# Ranking nanobody variants against a Campylobacter DUF4878 protein

A helical tyrosine sat at the heart of this site, where the nanobody's CDR3 loop both leaned on it and formed a backbone hydrogen bond with it. The target was a DUF4878 domain-containing protein from an unclassified Campylobacter, possibly just one domain of it. All structures and outcomes here were computed, and no affinity was measured.

Target sequence: MKKVFLSAIAMVFLAGCGQSPEEVVKSYVDSVGCKGDIEKGASLVYLSESQMKDEATKRKVESKLDSMSGTTTRDAMRRGGCKTIEITDKNIGKDAGRMKVKITFGDGTTEELDARVRKNHQGDWKVVWR

Starting nanobody: DVQLVESGGGLVQPGGSLRLSCAASGFTFSLNAMGWFRQAPGKEREFIGAINTSDGYTFYAVSEWGRFTISRDNSKNTLYLQMNSLRPEDTAVYYCAATSSSFYLIFTNFQYWGQGTLVTVSS

Modelled complex:
């Protein structure tokens, strides 16, 4: 029993290394645009070291994402839901990058988005929300 | 084709106010949103906020809450930006933008752009 728990903890710990910038962008689009998972979406937004320590800034980001996610997720549902989220172009450097993202909906319509990412002080890729 | 023309830029002293206008024309279908961006010298373009053209829902970037007000005159297809308590760091070229996309807020994606109007805040 303890060996199984230790092995599972070790596997989770090793697999918990940072996400790629592509994975972060897809997760952000899915959580905020498609599903309305604001807590997950907010965790993927770039904050400076000082902003991460500021609870007022964190609440503002969550509130803004919640406001825009409601409109966006209703549109996604009207179009048959998000079926695919694809990275169609990218230029990713050491600490910052840009990507083009294509969403295909259930009704066959699409959205094309331009995403920016930046690596924070902890080495984690995050979405730059402008 | 869609055309956006900004006006109302100019020189203003710190603490002053300015109202920008954006005339939209050439639309053959409904837009979903119109918005304002700005670009200070040597900086990347920055989102200010947007208004949904069907229900008037207005969204502002975190940094501009409270000093700037976006409004629209539906009868004239005109977007406004009221800027109060202006500071030297508000000096920038201000751009009007529009889109038919419903995902315009997720990454601030806009399809149509004006040429910009310069605002200088200086004593």
């Amino acid at each position: 029993m303890k060996k199984v728990f230790l092995s599972a903890i070790a596997m989770v710990f090793l697999a918990g290394c940072g996400q790629s910038p592509e994975e972060v962008v897809k997760s952000y689009v899915d959580s905020v645009g498609c599903k309305g998972d604001i807590e997950k979406g907010a965790s993927l937004v770039y904050l400076s070291e000082s902003q991460m320590k500021d609870e007022a800034t964190k609440r503002k980001v969550e509130s803004k994402l919640d406001s825009m996610s409601g409109t966006t997720t209703r549109d996604a549902m009207r179009r048959g839901g998000c079926k695919t989220i694809e990275i169609t172009d990218k230029n990713i450097g050491k600490d910052a990058g840009r990507m083009k993202v294509k969403i295909t909906f259930g009704d066959g319509t699409t959205e094309e988005l331009d995403a920016r990412v930046r690596k924070n002080h902890q080495g984690d890729w995050k979405v730059v929300w402008r | 084709d869609v055309q956006l023309v900004e006006s109302g830029g100019g020189l203003v002293q710190p603490g002053g106010s300015l109202r920008l206008s954006c005339a939209a024309s050439g639309f053959t279908f409904s837009l979903n949103a119109m918005g304002w961006f700005r670009q200070a010298p040597g900086k990347e373009r920055e989102f200010i906020g947007a208004i949904n053209t069907s229900d008037g829902y207005t969204f502002y970037a975190v940094s501009e809450w409270g000093r700037f007000t976006i409004s629209r005159d539906n009868s004239k297809n005109t977007l406004y930006l009221q800027m109060n308590s202006l500071r030297p760091e508000d000096t920038a070229v201000y751009y009007c933008a529009a889109t038919s996309s419903s995902f315009y807020l997720i990454f601030t994606n806009f399809q149509y752009w004006g040429q910009g109007t310069l605002v200088t805040v200086s004593s």

Numbering runs sequentially along each chain, without an antibody scheme. Each variant was built on the best design so far and compared with it.

## CDR3 and the surface around target Y28

Let's talk about T108->E. Binder T108, in CDR3, rested against target R130. The mutation was predicted to hurt binding. No reliable pose emerged, so contacts could not explain why a glutamate fared poorly beside an arginine.

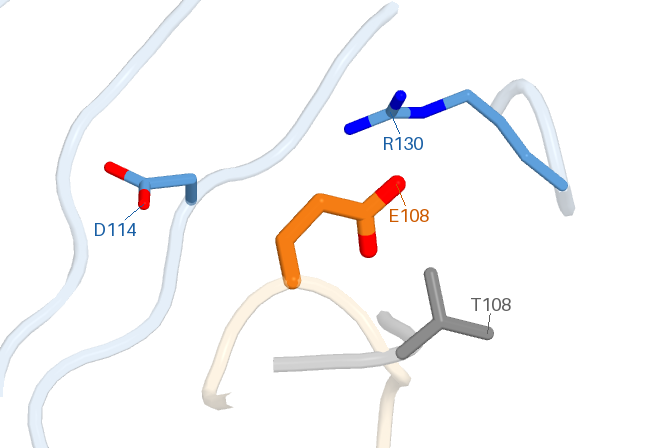
T108->E overlaid on the earlier pose, with the old side chain gray, the new one orange and target D114 and R130 blue. The close-ups each come from a single predicted structure, whose polar contacts are dashed; the discussion ignores those that don't recur across predictions.

S101->R + F103->S + F107->M changed CDR3 more broadly. Binder S101 hydrogen-bonded to target E111, F103 sat in a pocket including target I103, F105 and L113, and F107 covered target Y28, V29 and V127. Predicted binding trailed that of the starting design, with no dependable pose. Removing both rings plausibly cost hydrophobic packing, though no mutation was isolated.

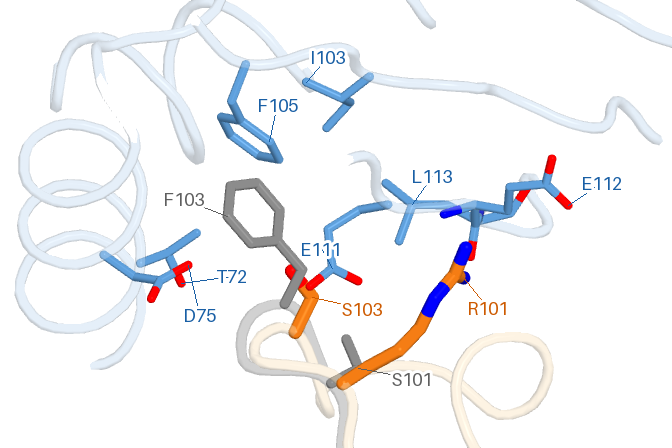
F103->S and S101->R overlaid on the earlier pose, near target I103, F105 and E111.

I106->L altered a CDR3 residue that touched target Y28, V32 and T72. It made predicted binding much stronger and was carried forward. Leucine kept the backbone hydrogen bond to Y28 and packed against target Y28, V29, V32, G33, M68 and L113, while binder framework residues V62 and E64 gained backbone hydrogen bonds to target K60. Moving the branch point away from the backbone probably suited this hydrophobic patch better.

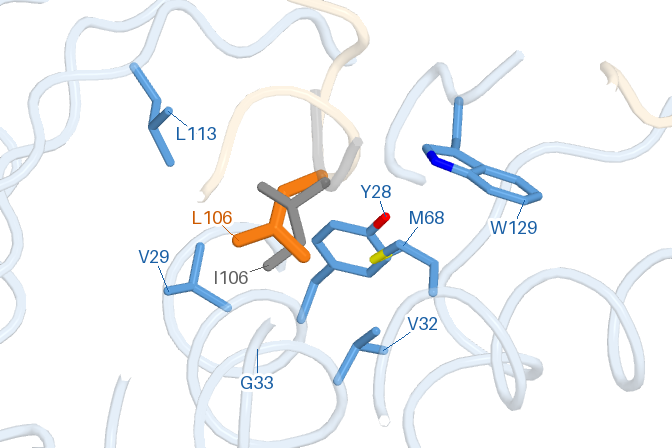
I106->L among target Y28, V29, V32, M68 and L113.

T108->E was then applied to the L106 design, where the threonine still lay against target R130. Afterward, the binder was expected to hold on more loosely than the best design so far. The glutamate formed a salt bridge with target K64 and contacted W129 and R130, but binder Y57, F59 and Y60 lost contacts with target S67, W129 and K64, respectively. It may have competed with its own neighbors for that surface.

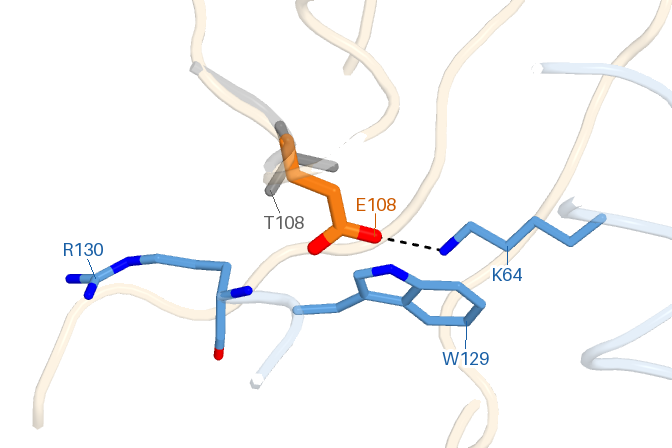
T108->E beside target K64, W129 and R130.

## CDR3 and the polar rim at target D75 and E111

In S102->E + F103->I + F107->H, the serine being replaced hydrogen-bonded to target D75, R79 and E111, and the phenylalanines occupied pockets that shared target L113. With these in place, modelled binding fell sharply, and the binder could not be placed with confidence. A carboxylate between two acids and poorer pocket filling were both possible causes.

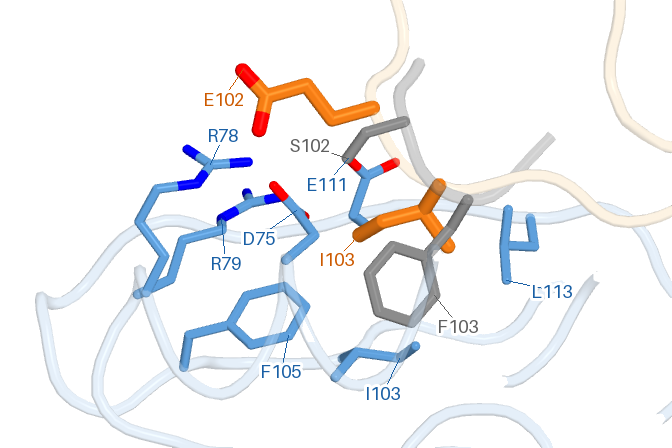
F103->I and S102->E overlaid on the earlier pose, near target D75, F105 and E111.

Now consider S102->D + L105->G + T108->G. Binder S102 bonded to that same rim, L105 touched target M68, and T108 touched R130. The combination was predicted to hurt binding badly and gave no trustworthy pose. Aspartate may have been repelled by the target's acids, while the glycines could have removed packing and loosened the loop.

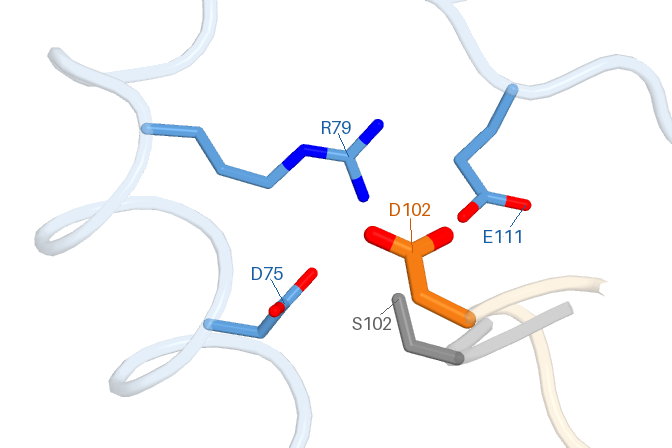
S102->D overlaid on the earlier pose, near target D75, R79 and E111.

S101->T added a methyl group to the serine that hydrogen-bonded to target E111. It made computed binding weaker. Threonine only grazed target E111 and E112, and binder S102 lost its hydrogen bond to target R79. The extra branch probably disturbed the alignment of both polar residues.

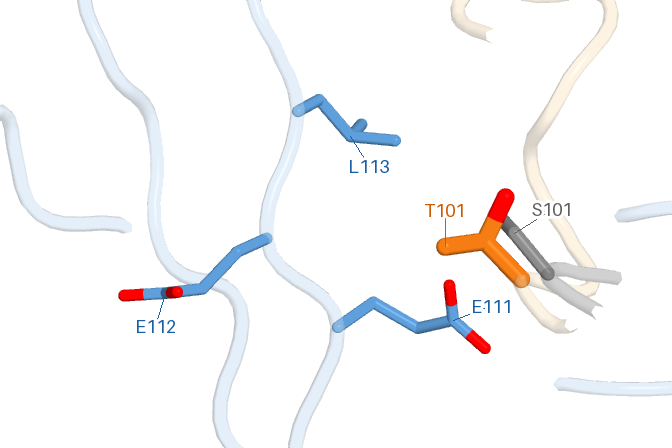
S101->T beside target E111, E112 and L113.

## CDR2, CDR3 and the helix around target T71

Y57->F removed the hydroxyl from a CDR2 tyrosine that hydrogen-bonded to target S67 and leaned on T71. The binder was then predicted to hold on more tightly, and F57 joined L106 in the best design so far. The ring kept its T71 contact and gave up the hydrogen bonds, so the contacts did not explain the gain. Perhaps those bonds had not repaid the cost of taking the hydroxyl out of water.

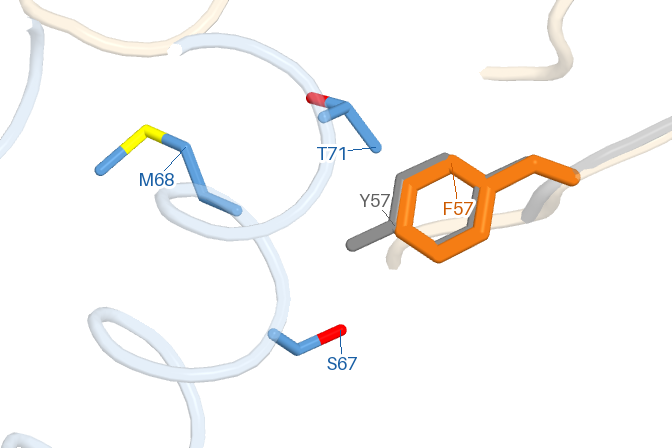
Y57->F beside target S67, M68 and T71.

F57->Y + S102->L + T108->E replaced the ring on target T71, the serine bonded to the polar rim, and a threonine now bonded to the backbone of target R130. With these in place, predicted binding fell steeply. Y57 lay against target G70, T71 and R74, L102 only packed against D75, and E108 paired with K64. Binder F59, Y60 and V62 lost contacts, which may have compounded the loss of the rim hydrogen bonds.

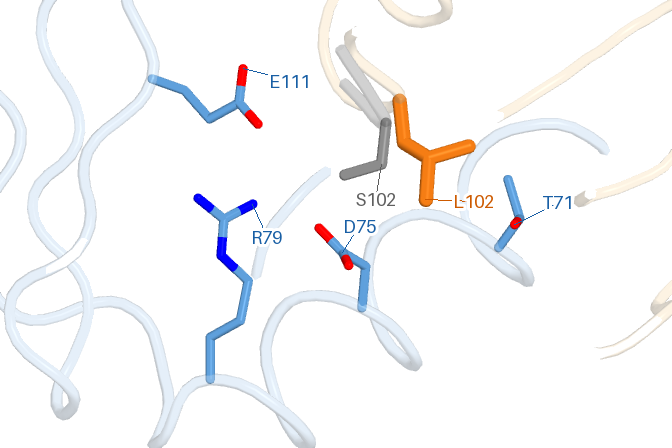
S102->L near target T71, D75, R79 and E111.

Take F57->N + L106->W + N109->H. Binder F57 touched target T71, L106 filled the patch beside Y28, and N109, in CDR3, hydrogen-bonded to the backbone of target D114. The set was predicted to hurt binding severely and left the pose uncertain. Tryptophan may have been too large for the leucine's space, but the other mutations could also have contributed.

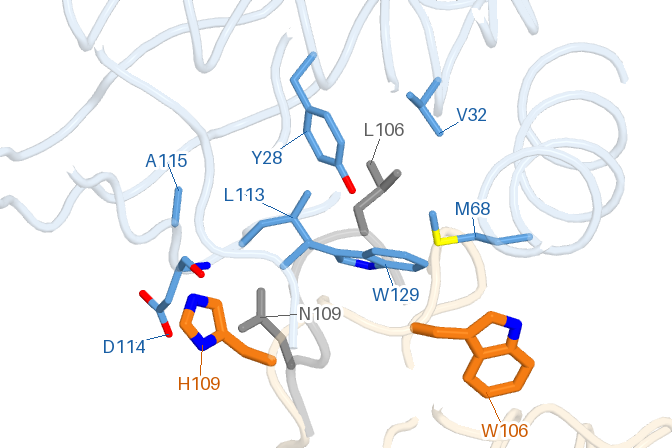
L106->W and N109->H overlaid on the earlier pose, near target Y28, V32 and D114.

F57->Y + S102->Y + F103->Y put tyrosines at the positions facing target T71, the polar rim and the pocket at target F105. Computed binding trailed far behind that of the best design so far. Y57 touched target S67, Y102 lay on T71 and D75, and Y103 stayed in the pocket, hydrogen-bonding to D75 and the backbones of T72 and A76. Those bonds apparently did not offset the lost serine bonds and the contacts shed by binder F59 and V62.

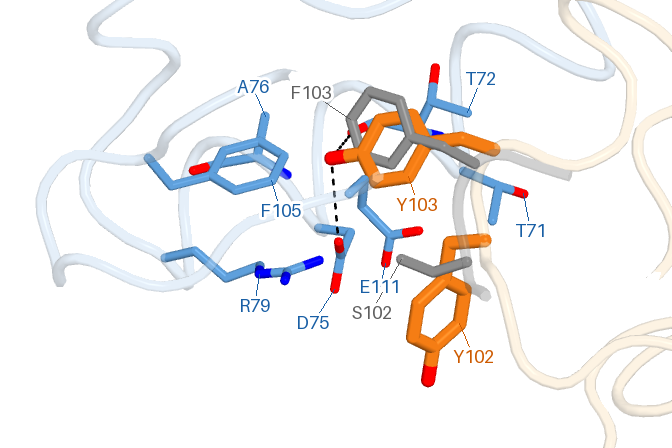
F103->Y and S102->Y among target T71, T72, D75 and A76.

## The edge at target K64 and W129

T108->E, alone on the F57 design, replaced the threonine bonded to the backbone of target R130. It made predicted binding much weaker. Glutamate kept that bond and again formed a salt bridge with target K64, but binder F57, F59 and V62 lost contacts with target T71, W129 and K60, respectively. In this background too, the salt bridge seemed to come at the expense of CDR2 and the framework.

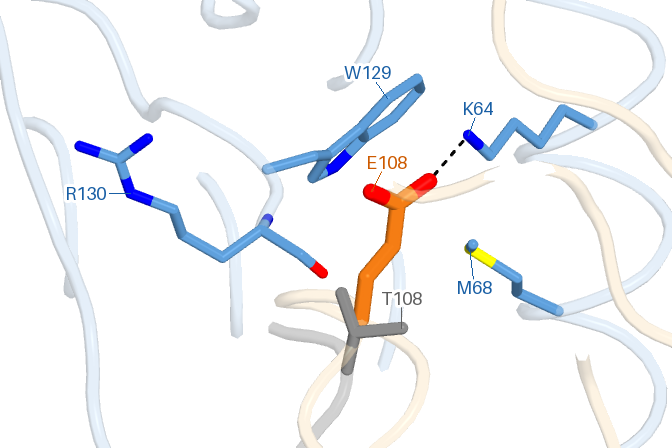
T108->E among target K64, M68, W129 and R130.

## The hydrophobic center of CDR3

F103->R replaced the ring enclosed by target G33, T72, I103, F105 and L113. Afterward, the binder was expected to hold on far more loosely, and no convincing pose was found. Although target D75 and E111 were close, the pocket was largely nonpolar and probably could not accommodate a buried charge.

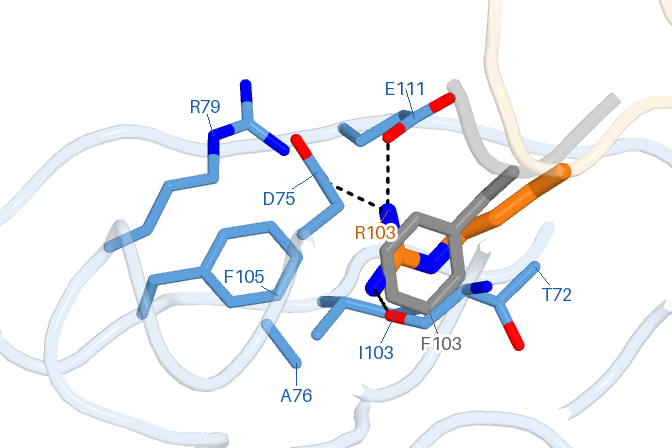
F103->R overlaid on the earlier pose, near target D75, I103, F105 and E111.

F107->Y added a hydroxyl to the ring nestled among target Y28, V29, L113, D114, A115 and V127. With it in place, modelled binding dropped a long way, and the complex had no reliable geometry. The pocket likely offered that hydroxyl neither room nor a hydrogen-bond partner.

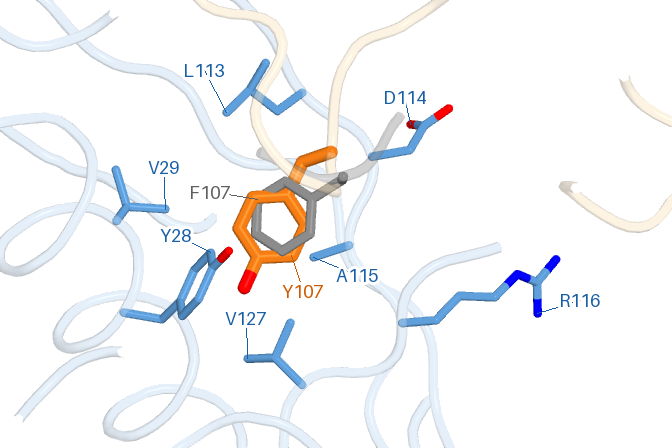
F107->Y overlaid on the earlier pose, near target Y28, V29, A115 and V127.

Let's turn to L105->F. The leucine touched target M68 and made a backbone hydrogen bond to W129. The mutation was predicted to hurt binding greatly. Phenylalanine kept both contacts and reached target V32, L65 and T72, but binder L106 came away from M68 and L113, and F103 from D75. The larger ring seemingly gained its contacts by crowding its neighbors.

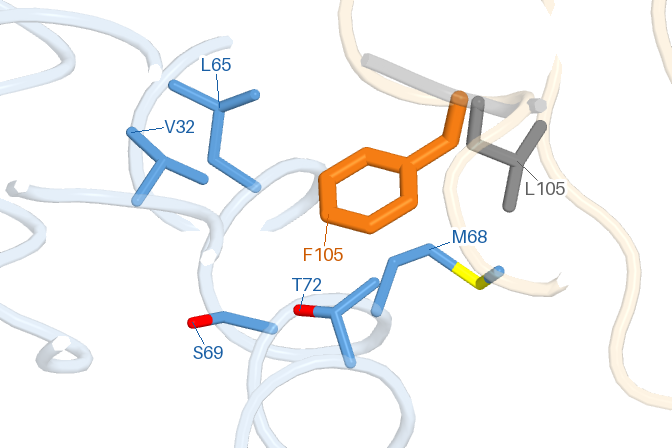
L105->F among target V32, L65, M68 and T72.

## CDR2 and the flanks of CDR3

In N52->G + S102->L + T108->E, binder N52 of CDR2 had no consistent target contact, S102 bonded to target D75, R79 and E111, and T108 bonded to the R130 backbone. Predicted binding surpassed that of the best design so far, and all three mutations were kept. G52 just brushed target T71, L102 packed against T71 and D75 while retaining the backbone bond to E111, and E108 paired with K64 and touched W129.

CDR2 also shifted. Binder F57 traded target T71 for G70, F59 traded W129 for S67, and T58 gained a backbone hydrogen bond to S67. Framework E44 lost its salt bridge to target R116. Glycine may have let CDR2 settle along the helix and accommodate the other two mutations, which had fared poorly alongside F57->Y. It was never tested alone, however, so the credit belonged to the combination.

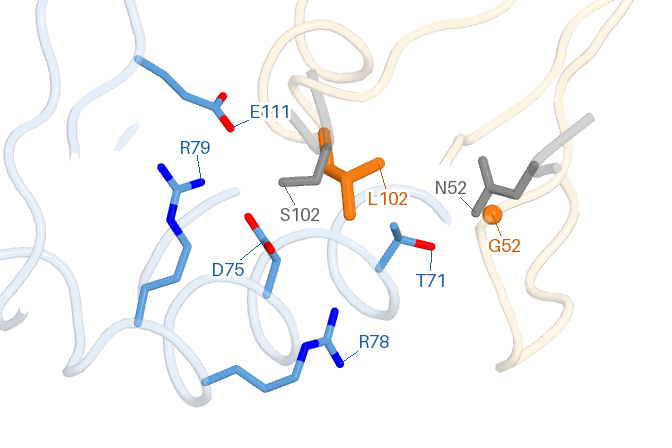
S102->L and N52->G near target T71, D75, R79 and E111.

## The whole interface

The best design overall carried N52->G + Y57->F + S102->L + I106->L + T108->E. Its interface was modelled with confidence, and its predicted binding ranked far above the start.

Final nanobody: DVQLVESGGGLVQPGGSLRLSCAASGFTFSLNAMGWFRQAPGKEREFIGAIGTSDGFTFYAVSEWGRFTISRDNSKNTLYLQMNSLRPEDTAVYYCAATSSLFYLLFENFQYWGQGTLVTVSS

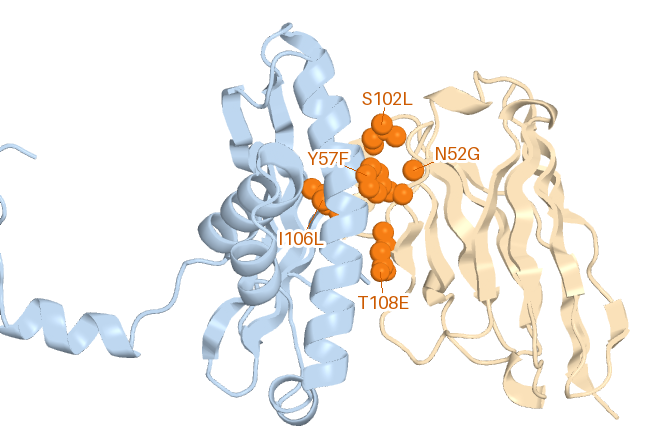
The final complex, with the target pale blue, the binder pale orange and side chains that differ from the start as orange spheres.

The predictions favored a closely fitted hydrophobic CDR3: phenylalanine at binder position 103 against target I103, F105 and L113, leucine at 106 against target Y28, V29 and V32, and phenylalanine at 107 against target Y28, A115 and V127. Around that core, they preferred leucine to phenylalanine at 105, serine to threonine at 101, and phenylalanine to tyrosine at 57.

They argued against a charge like arginine's at 103, a hydroxyl on the ring at 107, and extra bulk at 105. At the edges, context mattered: leucine at 102 and glutamate at 108 were favored only together with glycine at 52. The glutamate alone lowered predicted binding every time, so a new salt bridge on this target needed weighing against the contacts lost around it.